The starting design is a 125-residue nanobody that sits against a largely helical face of its target, a thermonuclease family protein from Georhizobium profundi.

Target sequence: MITMLMTLPDCTGPNRAERGLTCLVDGDTGWESGRNWRYEGIDAPEISRPECEREKVLGHMATDRLRELMAGGYEIEWLDRSGRYGRELATIRLADGRDAGEVLIADGLAQRWPNEGNIWCGR

Starting nanobody: QVQLVESGGGLVQAGGSLRLACIASGRTISNDVMAWFRQAPGKEREFVAAISGIGGVTYYGESVKGRFTISRDNAKNTVYLQMNRLKPEDTAVYFCAAFYIDKSVGVSPSYLDFWGQGTQVTVSS

A model of the two together, with the target as the first chain:
Amino acid sequence: MITMLMTLPDCTGPNRAERGLTCLVDGDTGWESGRNWRYEGIDAPEISRPECEREKVLGHMATDRLRELMAGGYEIEWLDRSGRYGRELATIRLADGRDAGEVLIADGLAQRWPNEGNIWCGR
Amino acid sequence: QVQLVESGGGLVQAGGSLRLACIASGRTISNDVMAWFRQAPGKEREFVAAISGIGGVTYYGESVKGRFTISRDNAKNTVYLQMNRLKPEDTAVYFCAAFYIDKSVGVSPSYLDFWGQGTQVTVSS
Repeated sequence: MITMLMTLPDCTGPNRAERGLTCLVDGDTGWESGRNWRYEGIDAPEISRPECEREKVLGHMATDRLRELMAGGYEIEWLDRSGRYGRELATIRLADGRDAGEVLIADGLAQRWPNEGNIWCGR
Repeated sequence: QVQLVESGGGLVQAGGSLRLACIASGRTISNDVMAWFRQAPGKEREFVAAISGIGGVTYYGESVKGRFTISRDNAKNTVYLQMNRLKPEDTAVYFCAAFYIDKSVGVSPSYLDFWGQGTQVTVSS
């Protein structure tokens, strides 16, 4: 079977677990078949409640970049523990063997966790 | 030390095109997120376009999507904004910006920015 480019949609609406959604919230948060994952060890800029214009821009870029990377094929590597807010910690391994989070960091679209405040806005 | 210098602005009739350039010195921008912003008189600064260093991911403001193209030439340490089908509402001072994470050893990471002085674009009807 030839794998077509599959572009994950943005997450919309409530009851995402019940709806079994696979979608992106931002560059470090998303849903996989109704499971809410949080990328282990990285922090991406917020897009829903950014604290400044730079964070908003970078957040959208991070999300779009992650979507592009995942469209080439990916696997969620669940760490079987929850982080902040009860989301499941995970990493994403790309079909070519790269860690998606490391690619985002190299692109300047994510930083390593833990961090000190909102660096996207000069803190 | 870091400088961003915009050029290519000017007066153009509606429907016309301009190509802005932003030349960086004091820092190699190949890994930076580069962006264009604009500010018209009496208005807040508005995001126009951005491009990532690695991967070349682009992102556009809704008002310019489909008309403007951001690109970079890392050999020249330069970022460009191709502006097509210009409208009077595109009249503004256009600023180049560089955004990057300071990864100095022993210091907490921070996102830094540098801004150019801007170049005027005026679109006549």

Every structure and binding effect described here is computed, not measured. Residues are numbered sequentially along each chain, not by an antibody scheme.

A target helix running through Glu53, Arg54, Val57, Leu58, His60, Met61 and Arg65 forms much of the site. Along it, the binder places Val33 from its CDR1 loop, framework residues Phe37 and Phe47, and Ala50, Val57 and Tyr59 from CDR2. In CDR3, Phe99, Tyr111 and Asp113 gather around target Arg54. Binder Ile54 and Tyr111 also reach beyond this helix.

Each candidate is made from, and compared with, the best design so far, called the working design. All changes are in the binder.

## Candidate 1: Aspartate at 54

Here p.Ile54Asp keeps predicted binding steady. The CDR2 isoleucine rests against target Ala106 and Asp107, whereas aspartate finds no lasting partner. That packing seems to contribute little, and the working design stays as it is.

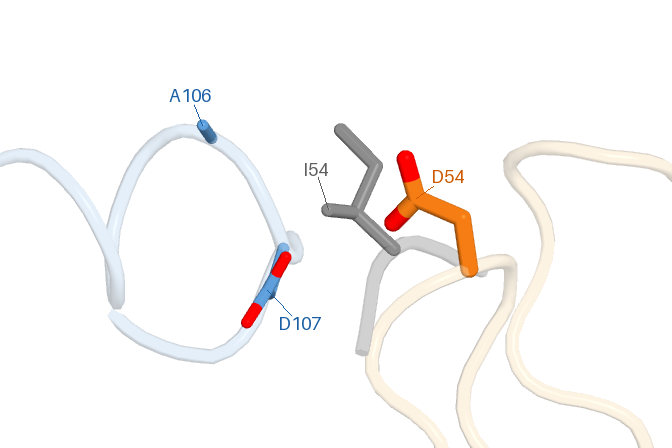
The p.Ile54Asp change, with the old side chain in gray, the new one in orange, and target Ala106 and Asp107 in blue. In every panel, a dashed line is a polar contact in that particular model; the text goes by what most predictions agree on, which may be fewer bonds.

## Candidate 2: Asparagine at 111

Where p.Tyr111Asn is made, computed affinity is preserved. The CDR3 tyrosine lies against target Arg54, Leu58, Ile119 and Trp120, with hydrogen bonds to Arg54 and the backbones of Gly108 and Ile119. Asparagine meets only target Gly122.

Elsewhere, binder Phe47 replaces Phe37 against target Glu53, while binder Phe99 and Pro109 pick up target Leu58 and Ile119, respectively. These adjustments may offset the loss. The change is not kept.

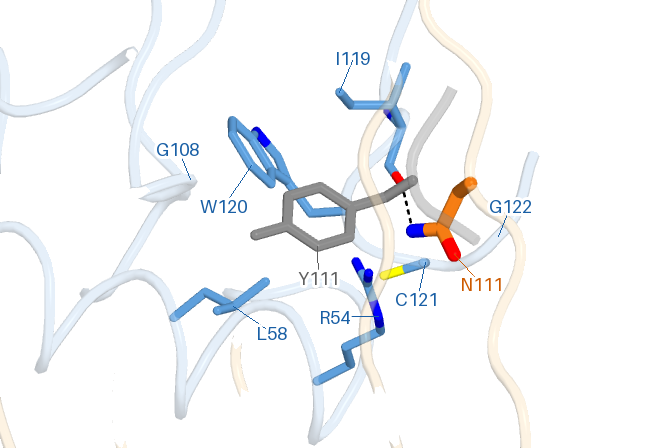
The p.Tyr111Asn change among target Arg54, Leu58, Ile119, Trp120 and Gly122.

## Candidate 3: Asparagine at 55

The flag on p.Gly55Asn is a large predicted loss of affinity. This CDR2 glycine only grazes target Arg65 and Asp107, and the variant cannot be placed reliably on the target. The loop may need glycine's small size or backbone freedom, though no contacts confirm this. Glycine stays.

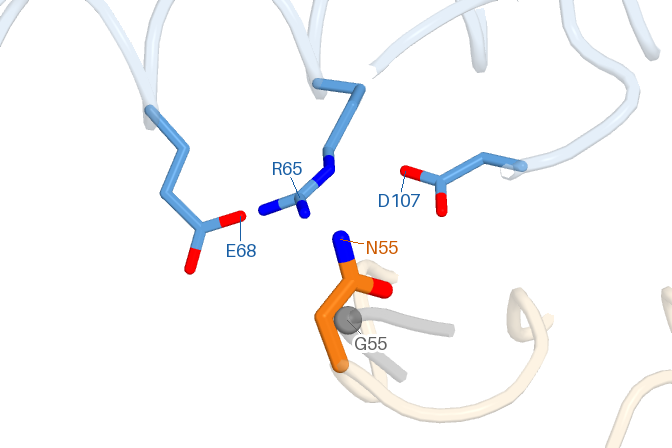
The p.Gly55Asn change near target Arg65, Glu68 and Asp107.

## Candidate 4: Neighbors in CDR2

Relative to the working design, p.Ile54Tyr with p.Gly55Gln makes the modelled interaction weaker. Tyrosine keeps isoleucine's contact with target Asp107 but loses Ala106, and glutamine settles against target Arg65. Both candidates that replace Gly55 fare badly, which suggests a preference for glycine, although the tyrosine could share the blame. Neither change is kept.

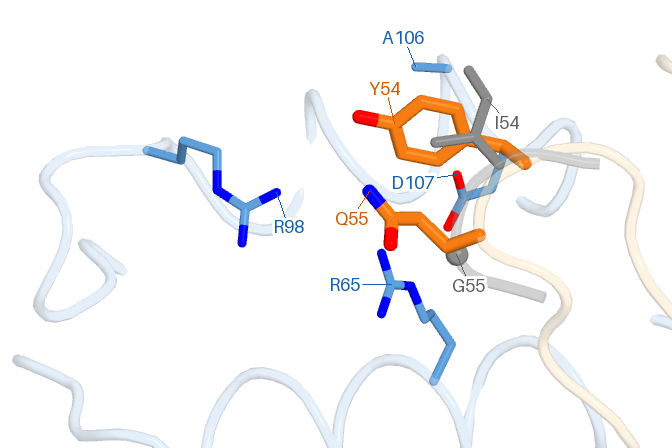
The p.Ile54Tyr and p.Gly55Gln changes with target Arg65, Arg98, Ala106 and Asp107.

## Candidate 5: Positions 59 and 112

Of the working design and the variant carrying p.Tyr59Arg and p.Leu112Phe, the better predicted binder is the working design. Binder Tyr59 covers target Val57, His60 and Met61, while Leu112 in CDR3 just brushes target Arg54. The variant has no dependable bound arrangement. A charge may suit the largely nonpolar patch less well than a ring does, but the two changes cannot be separated, and both are dropped.

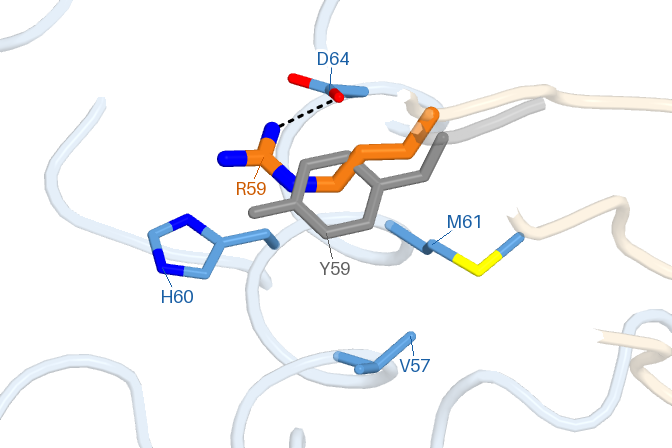
The p.Tyr59Arg change beside target Val57, His60, Met61 and Asp64.

## Candidate 6: Positions 99 and 109

With p.Phe99Tyr and p.Pro109Asp in place, expected binding is about the same as for the working design. Either ring at 99 leans on target Arg54, so the added hydroxyl brings no new partner. Further along CDR3, proline skims target Ile119 and Arg123, and aspartate skims only Arg123. Binder Tyr111 loses its backbone hydrogen bonds to target Arg54 and Ile119 at no evident net cost. The pair is not adopted.

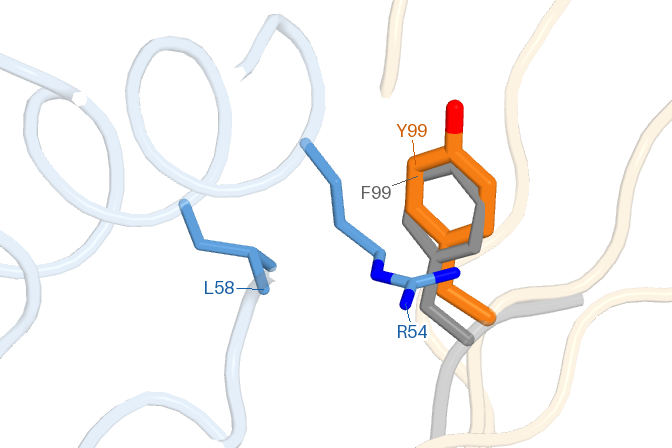
The p.Phe99Tyr change next to target Arg54 and Leu58.

## Candidate 7: Positions 52 and 53

Here p.Ser52Gly and p.Gly53Phe together leave computed binding level. Serine in CDR2 lightly touches target Met61 and Asp107, and glycine retains only the touch on Met61. Position 53, previously without a steady partner, now puts a ring against target Asp107. An acidic residue offers phenylalanine little hydrophobic surface, which may be why nothing is gained. Neither change goes forward.

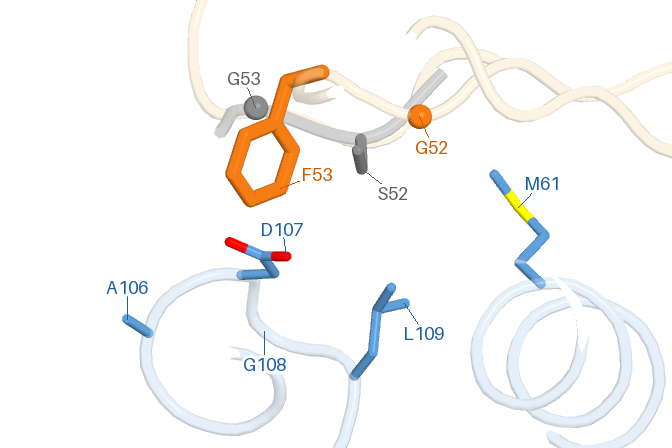
The p.Ser52Gly and p.Gly53Phe changes near target Met61 and Ala106 through Leu109.

## Candidate 8: Positions 59 and 108

Where p.Tyr59Phe and p.Ser108Gly are made, predicted affinity holds. Phenylalanine covers target Val57, His60 and Met61 just as tyrosine does, suggesting that the ring matters more than its hydroxyl. In CDR3, glycine gives up serine's faint contact with target Glu116. The working design is unchanged.

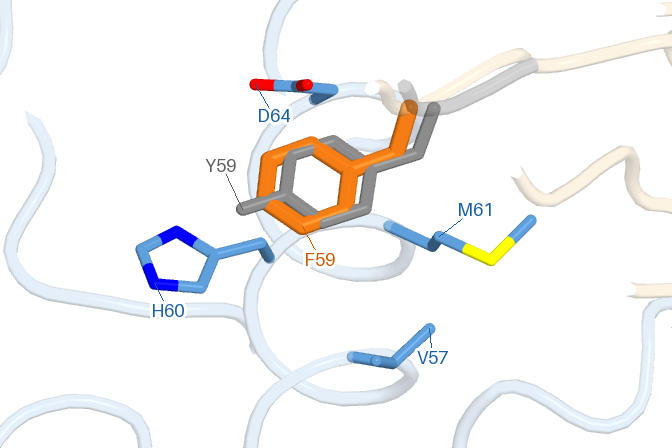
The p.Tyr59Phe change with target Val57, His60, Met61 and Asp64.

## Candidate 9: Valine at 108

For p.Ser108Val, the forecast is little or no effect on affinity. Serine scarcely reaches target Glu116, and nonpolar valine makes no stable contact at all. In this design, the position appears peripheral to the interface. Valine is not kept.

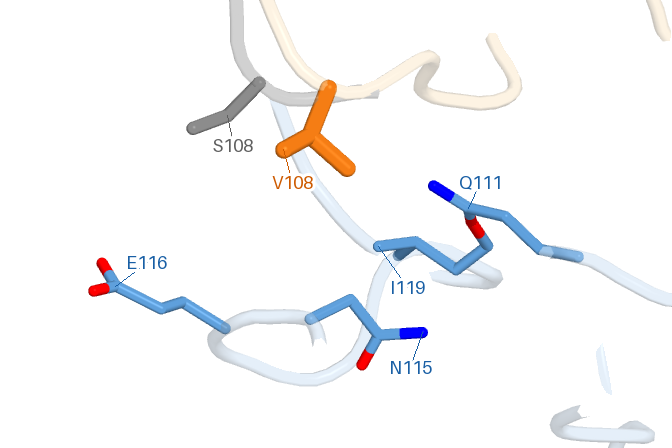
The p.Ser108Val change near target Gln111, Asn115, Glu116 and Ile119.

## Candidate 10: Positions 50 and 111

Relative to the working design, p.Ala50Val with p.Tyr111Trp makes the computed interaction much weaker. Ala50 in CDR2 sits against target Met61, and binder Tyr111 spans the target's helix and loops. Both replacements add bulk, and tryptophan also removes tyrosine's hydroxyl. Crowding at either site is plausible, but the variant yields no trustworthy placement to check. Both changes are set aside.

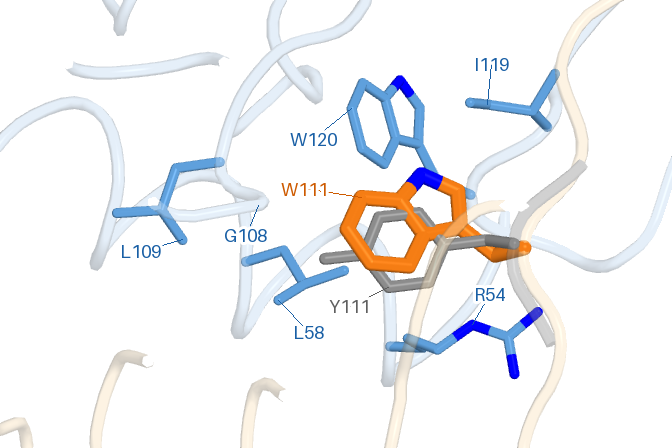
The p.Tyr111Trp change, with the variant laid onto the earlier design's pose, among target Arg54, Leu58, Gly108, Leu109, Ile119 and Trp120.

## Candidate 11: Glutamine at 59, valine at 110

Between the working design and the variant with p.Tyr59Gln and p.Ser110Val, the working design is expected to bind better. Glutamine still meets target His60 and Met61 but loses target Val57. In CDR3, valine loses serine's glancing contact with target Ile119. Poorer coverage of the helix's nonpolar surface is a likely cause, though it is not isolated. Neither change is retained.

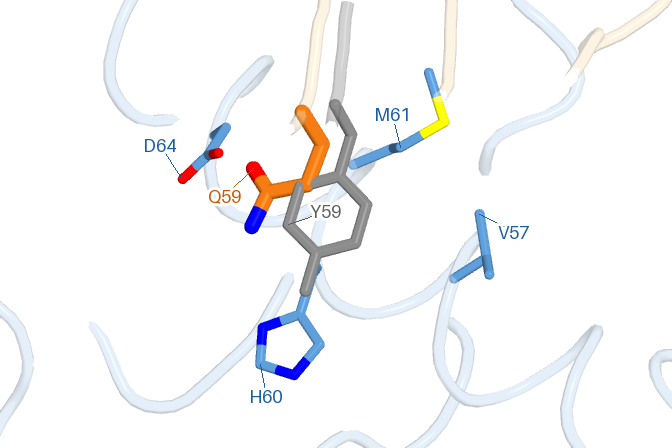
The p.Tyr59Gln change alongside target Val57, His60, Met61 and Asp64.

## Candidate 12: Lysine at 59, glycine at 110

With p.Tyr59Lys and p.Ser110Gly in place, predicted binding is far weaker than for the working design. Lysine swaps the ring over target Val57, His60 and Met61 for a flexible, charged chain, and glycine may loosen CDR3 near target Ile119. Either could hurt, but the variant's position on the target is too uncertain to tell. The pair is discarded.

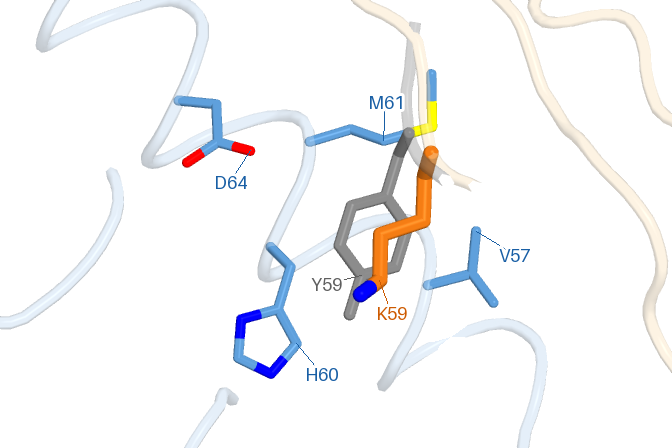
The p.Tyr59Lys change near target Val57, His60, Met61 and Asp64.

## Candidate 13: Tryptophan at 99

Here p.Phe99Trp raises predicted binding. Phenylalanine reaches only target Arg54, while tryptophan keeps that contact and extends across target Val57 and Leu58. Binder Phe47 also gains target Glu53. The broader fused ring probably buries hydrophobic surface that neither phenylalanine nor the tyrosine of candidate 6 covers here. This variant becomes the working design.

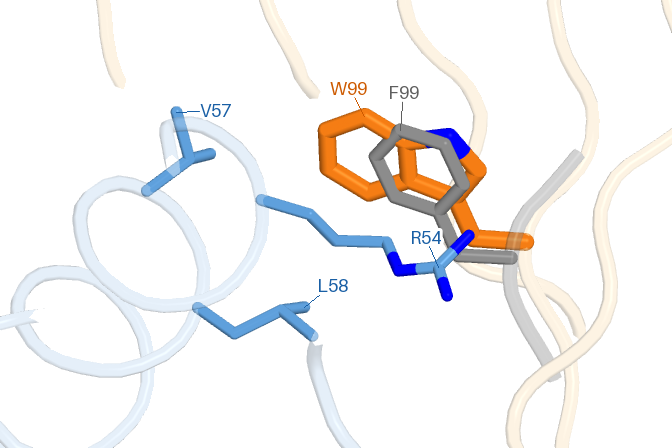
The p.Phe99Trp change with target Arg54, Val57 and Leu58.

## Candidate 14: Positions 59 and 113

Where p.Tyr59Asn and p.Asp113Pro are made, modelled affinity falls. Asparagine contacts target Val57 and Met61 and hydrogen-bonds to that valine's backbone, but loses His60. In CDR3, proline removes Asp113's salt bridge to target Arg54. Binder Ile54 gains a backbone hydrogen bond to target Asp107, yet the new bonds apparently cannot make up for losing the ring, the charge pair or both. Neither change is kept.

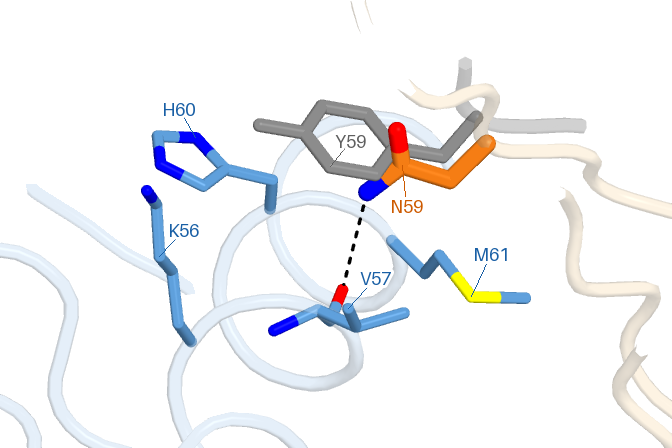
The p.Tyr59Asn change beside target Lys56, Val57, His60 and Met61.

## Candidate 15: Positions 33 and 103

The flag on p.Val33Ile with p.Lys103Arg is a predicted gain in affinity. In CDR1, isoleucine keeps valine's contacts with target Leu58 and Met61 and, being slightly longer, also reaches target Leu109. In CDR3, arginine grazes target Ile105, where lysine has no lasting contact. Binder Ile101 now meets target Gly108, and binder Ser108 hydrogen-bonds to target Glu116.

Fuller hydrophobic packing is an appealing explanation, but neither change is tested alone. Both join Trp99 in the working design.

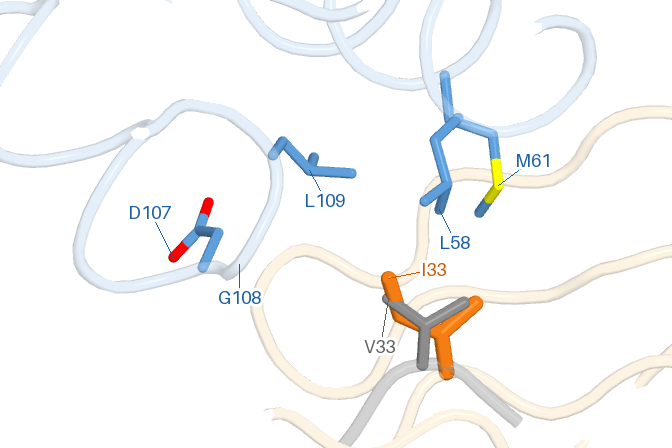
The p.Val33Ile change among target Leu58, Met61, Asp107, Gly108 and Leu109.

## Candidate 16: Phenylalanine at 99

Relative to the working design, p.Trp99Phe makes the predicted interaction far weaker. The smaller ring holds target Arg54 but lets go of target Val57 and Leu58. Binder Ser108 also loses its hydrogen bond to target Glu116, and binder Tyr111 its packing against target Arg54. The reversal suggests that tryptophan both covers the helix and helps seat the rest of CDR3. Trp99 stays.

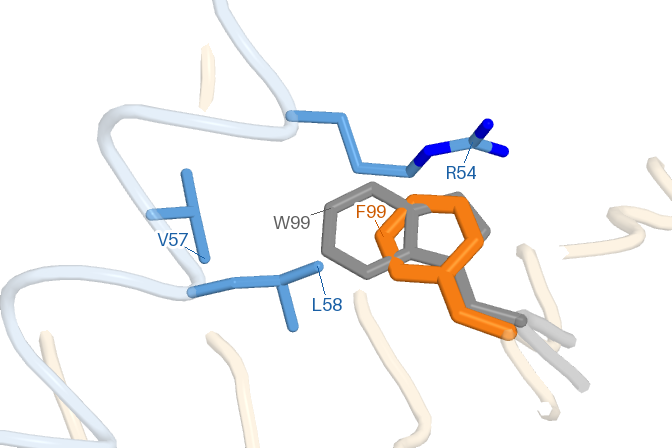
The p.Trp99Phe change next to target Arg54, Val57 and Leu58.

## Candidate 17: Positions 56 and 108

Of the working design and the variant carrying p.Gly56Ser and p.Ser108Gly, the better predicted binder is the variant. In CDR2, serine supplies a hydrogen bond to target Glu68 where glycine has no steady partner. In CDR3, the new glycine surrenders the bond to target Glu116. Binder Val57 gains target Asp64, and binder Tyr111 gains a backbone-to-backbone hydrogen bond with target Ile119.

The new polar contact may help, as may a more flexible CDR3, so credit belongs to the pair. Both enter the working design.

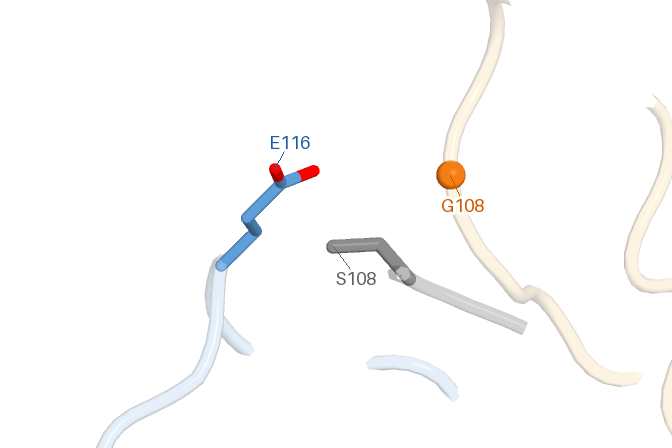
The p.Ser108Gly change near target Glu116.

## Candidate 18: Positions 50 and 56

With p.Ala50Phe and p.Ser56Arg in place, computed binding is much weaker than for the working design. These CDR2 changes replace a methyl group against target Met61 with a large ring, and the serine bonded to target Glu68 with a long, charged chain. No reliable bound structure emerges. Together with candidate 10, this hints at limited room at position 50, though each test includes another change. Neither change is adopted.

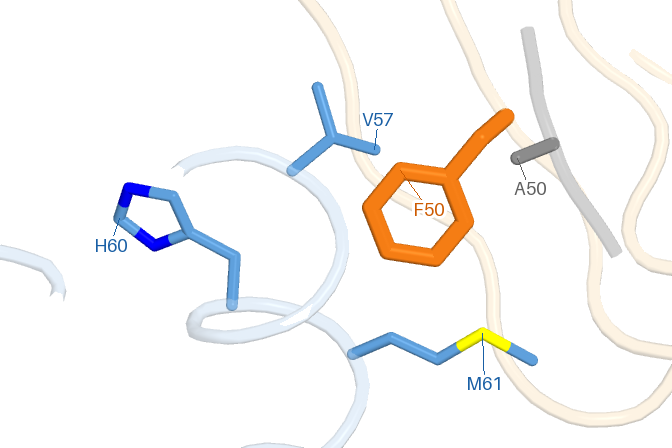
The p.Ala50Phe change beside target Val57, His60 and Met61.

## The final design and what the target wants

The best design overall is candidate 17, which carries p.Val33Ile, p.Gly56Ser, p.Phe99Trp, p.Lys103Arg and p.Ser108Gly. It is predicted to bind far better than the starting nanobody, and its interface is modelled with confidence.

Final sequence: QVQLVESGGGLVQAGGSLRLACIASGRTISNDIMAWFRQAPGKEREFVAAISGIGSVTYYGESVKGRFTISRDNAKNTVYLQMNRLKPEDTAVYFCAAWYIDRSVGVGPSYLDFWGQGTQVTVSS

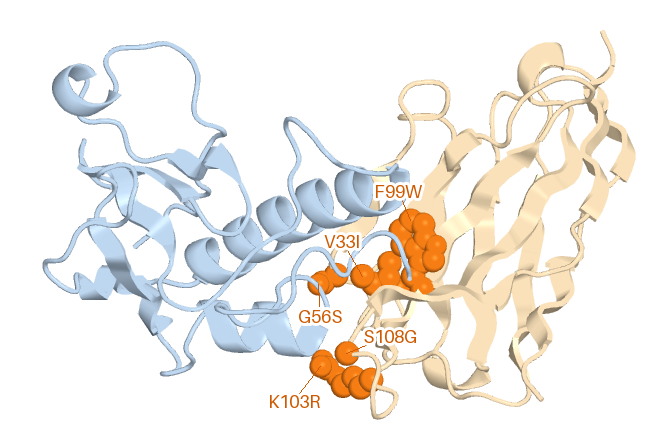
The whole final complex, with the target in pale blue, the binder in pale orange and side chains that differ from the start as orange spheres.

The predictions favor close hydrophobic coverage of target Val57, Leu58 and Met61. The clearest evidence is for tryptophan at binder position 99, tested alone in both directions. Paired changes also support isoleucine at 33, a small residue at 50 and an aromatic ring, tyrosine or phenylalanine, at 59. Framework Phe47 adds contact with target Glu53 and Val57.

Around that core, the favored design pairs binder Asp113 with target Arg54 and binder Ser56 with target Glu68. Binder Tyr111 links the target's helix and loops, although the tolerance for asparagine shows that a well-connected residue need not be indispensable.

The predictions argue against shrinking Trp99 or replacing Gly55 in the binder. Less directly, they discourage bulk at 50, charged or amide side chains at 59, and giving up the salt bridge at 113.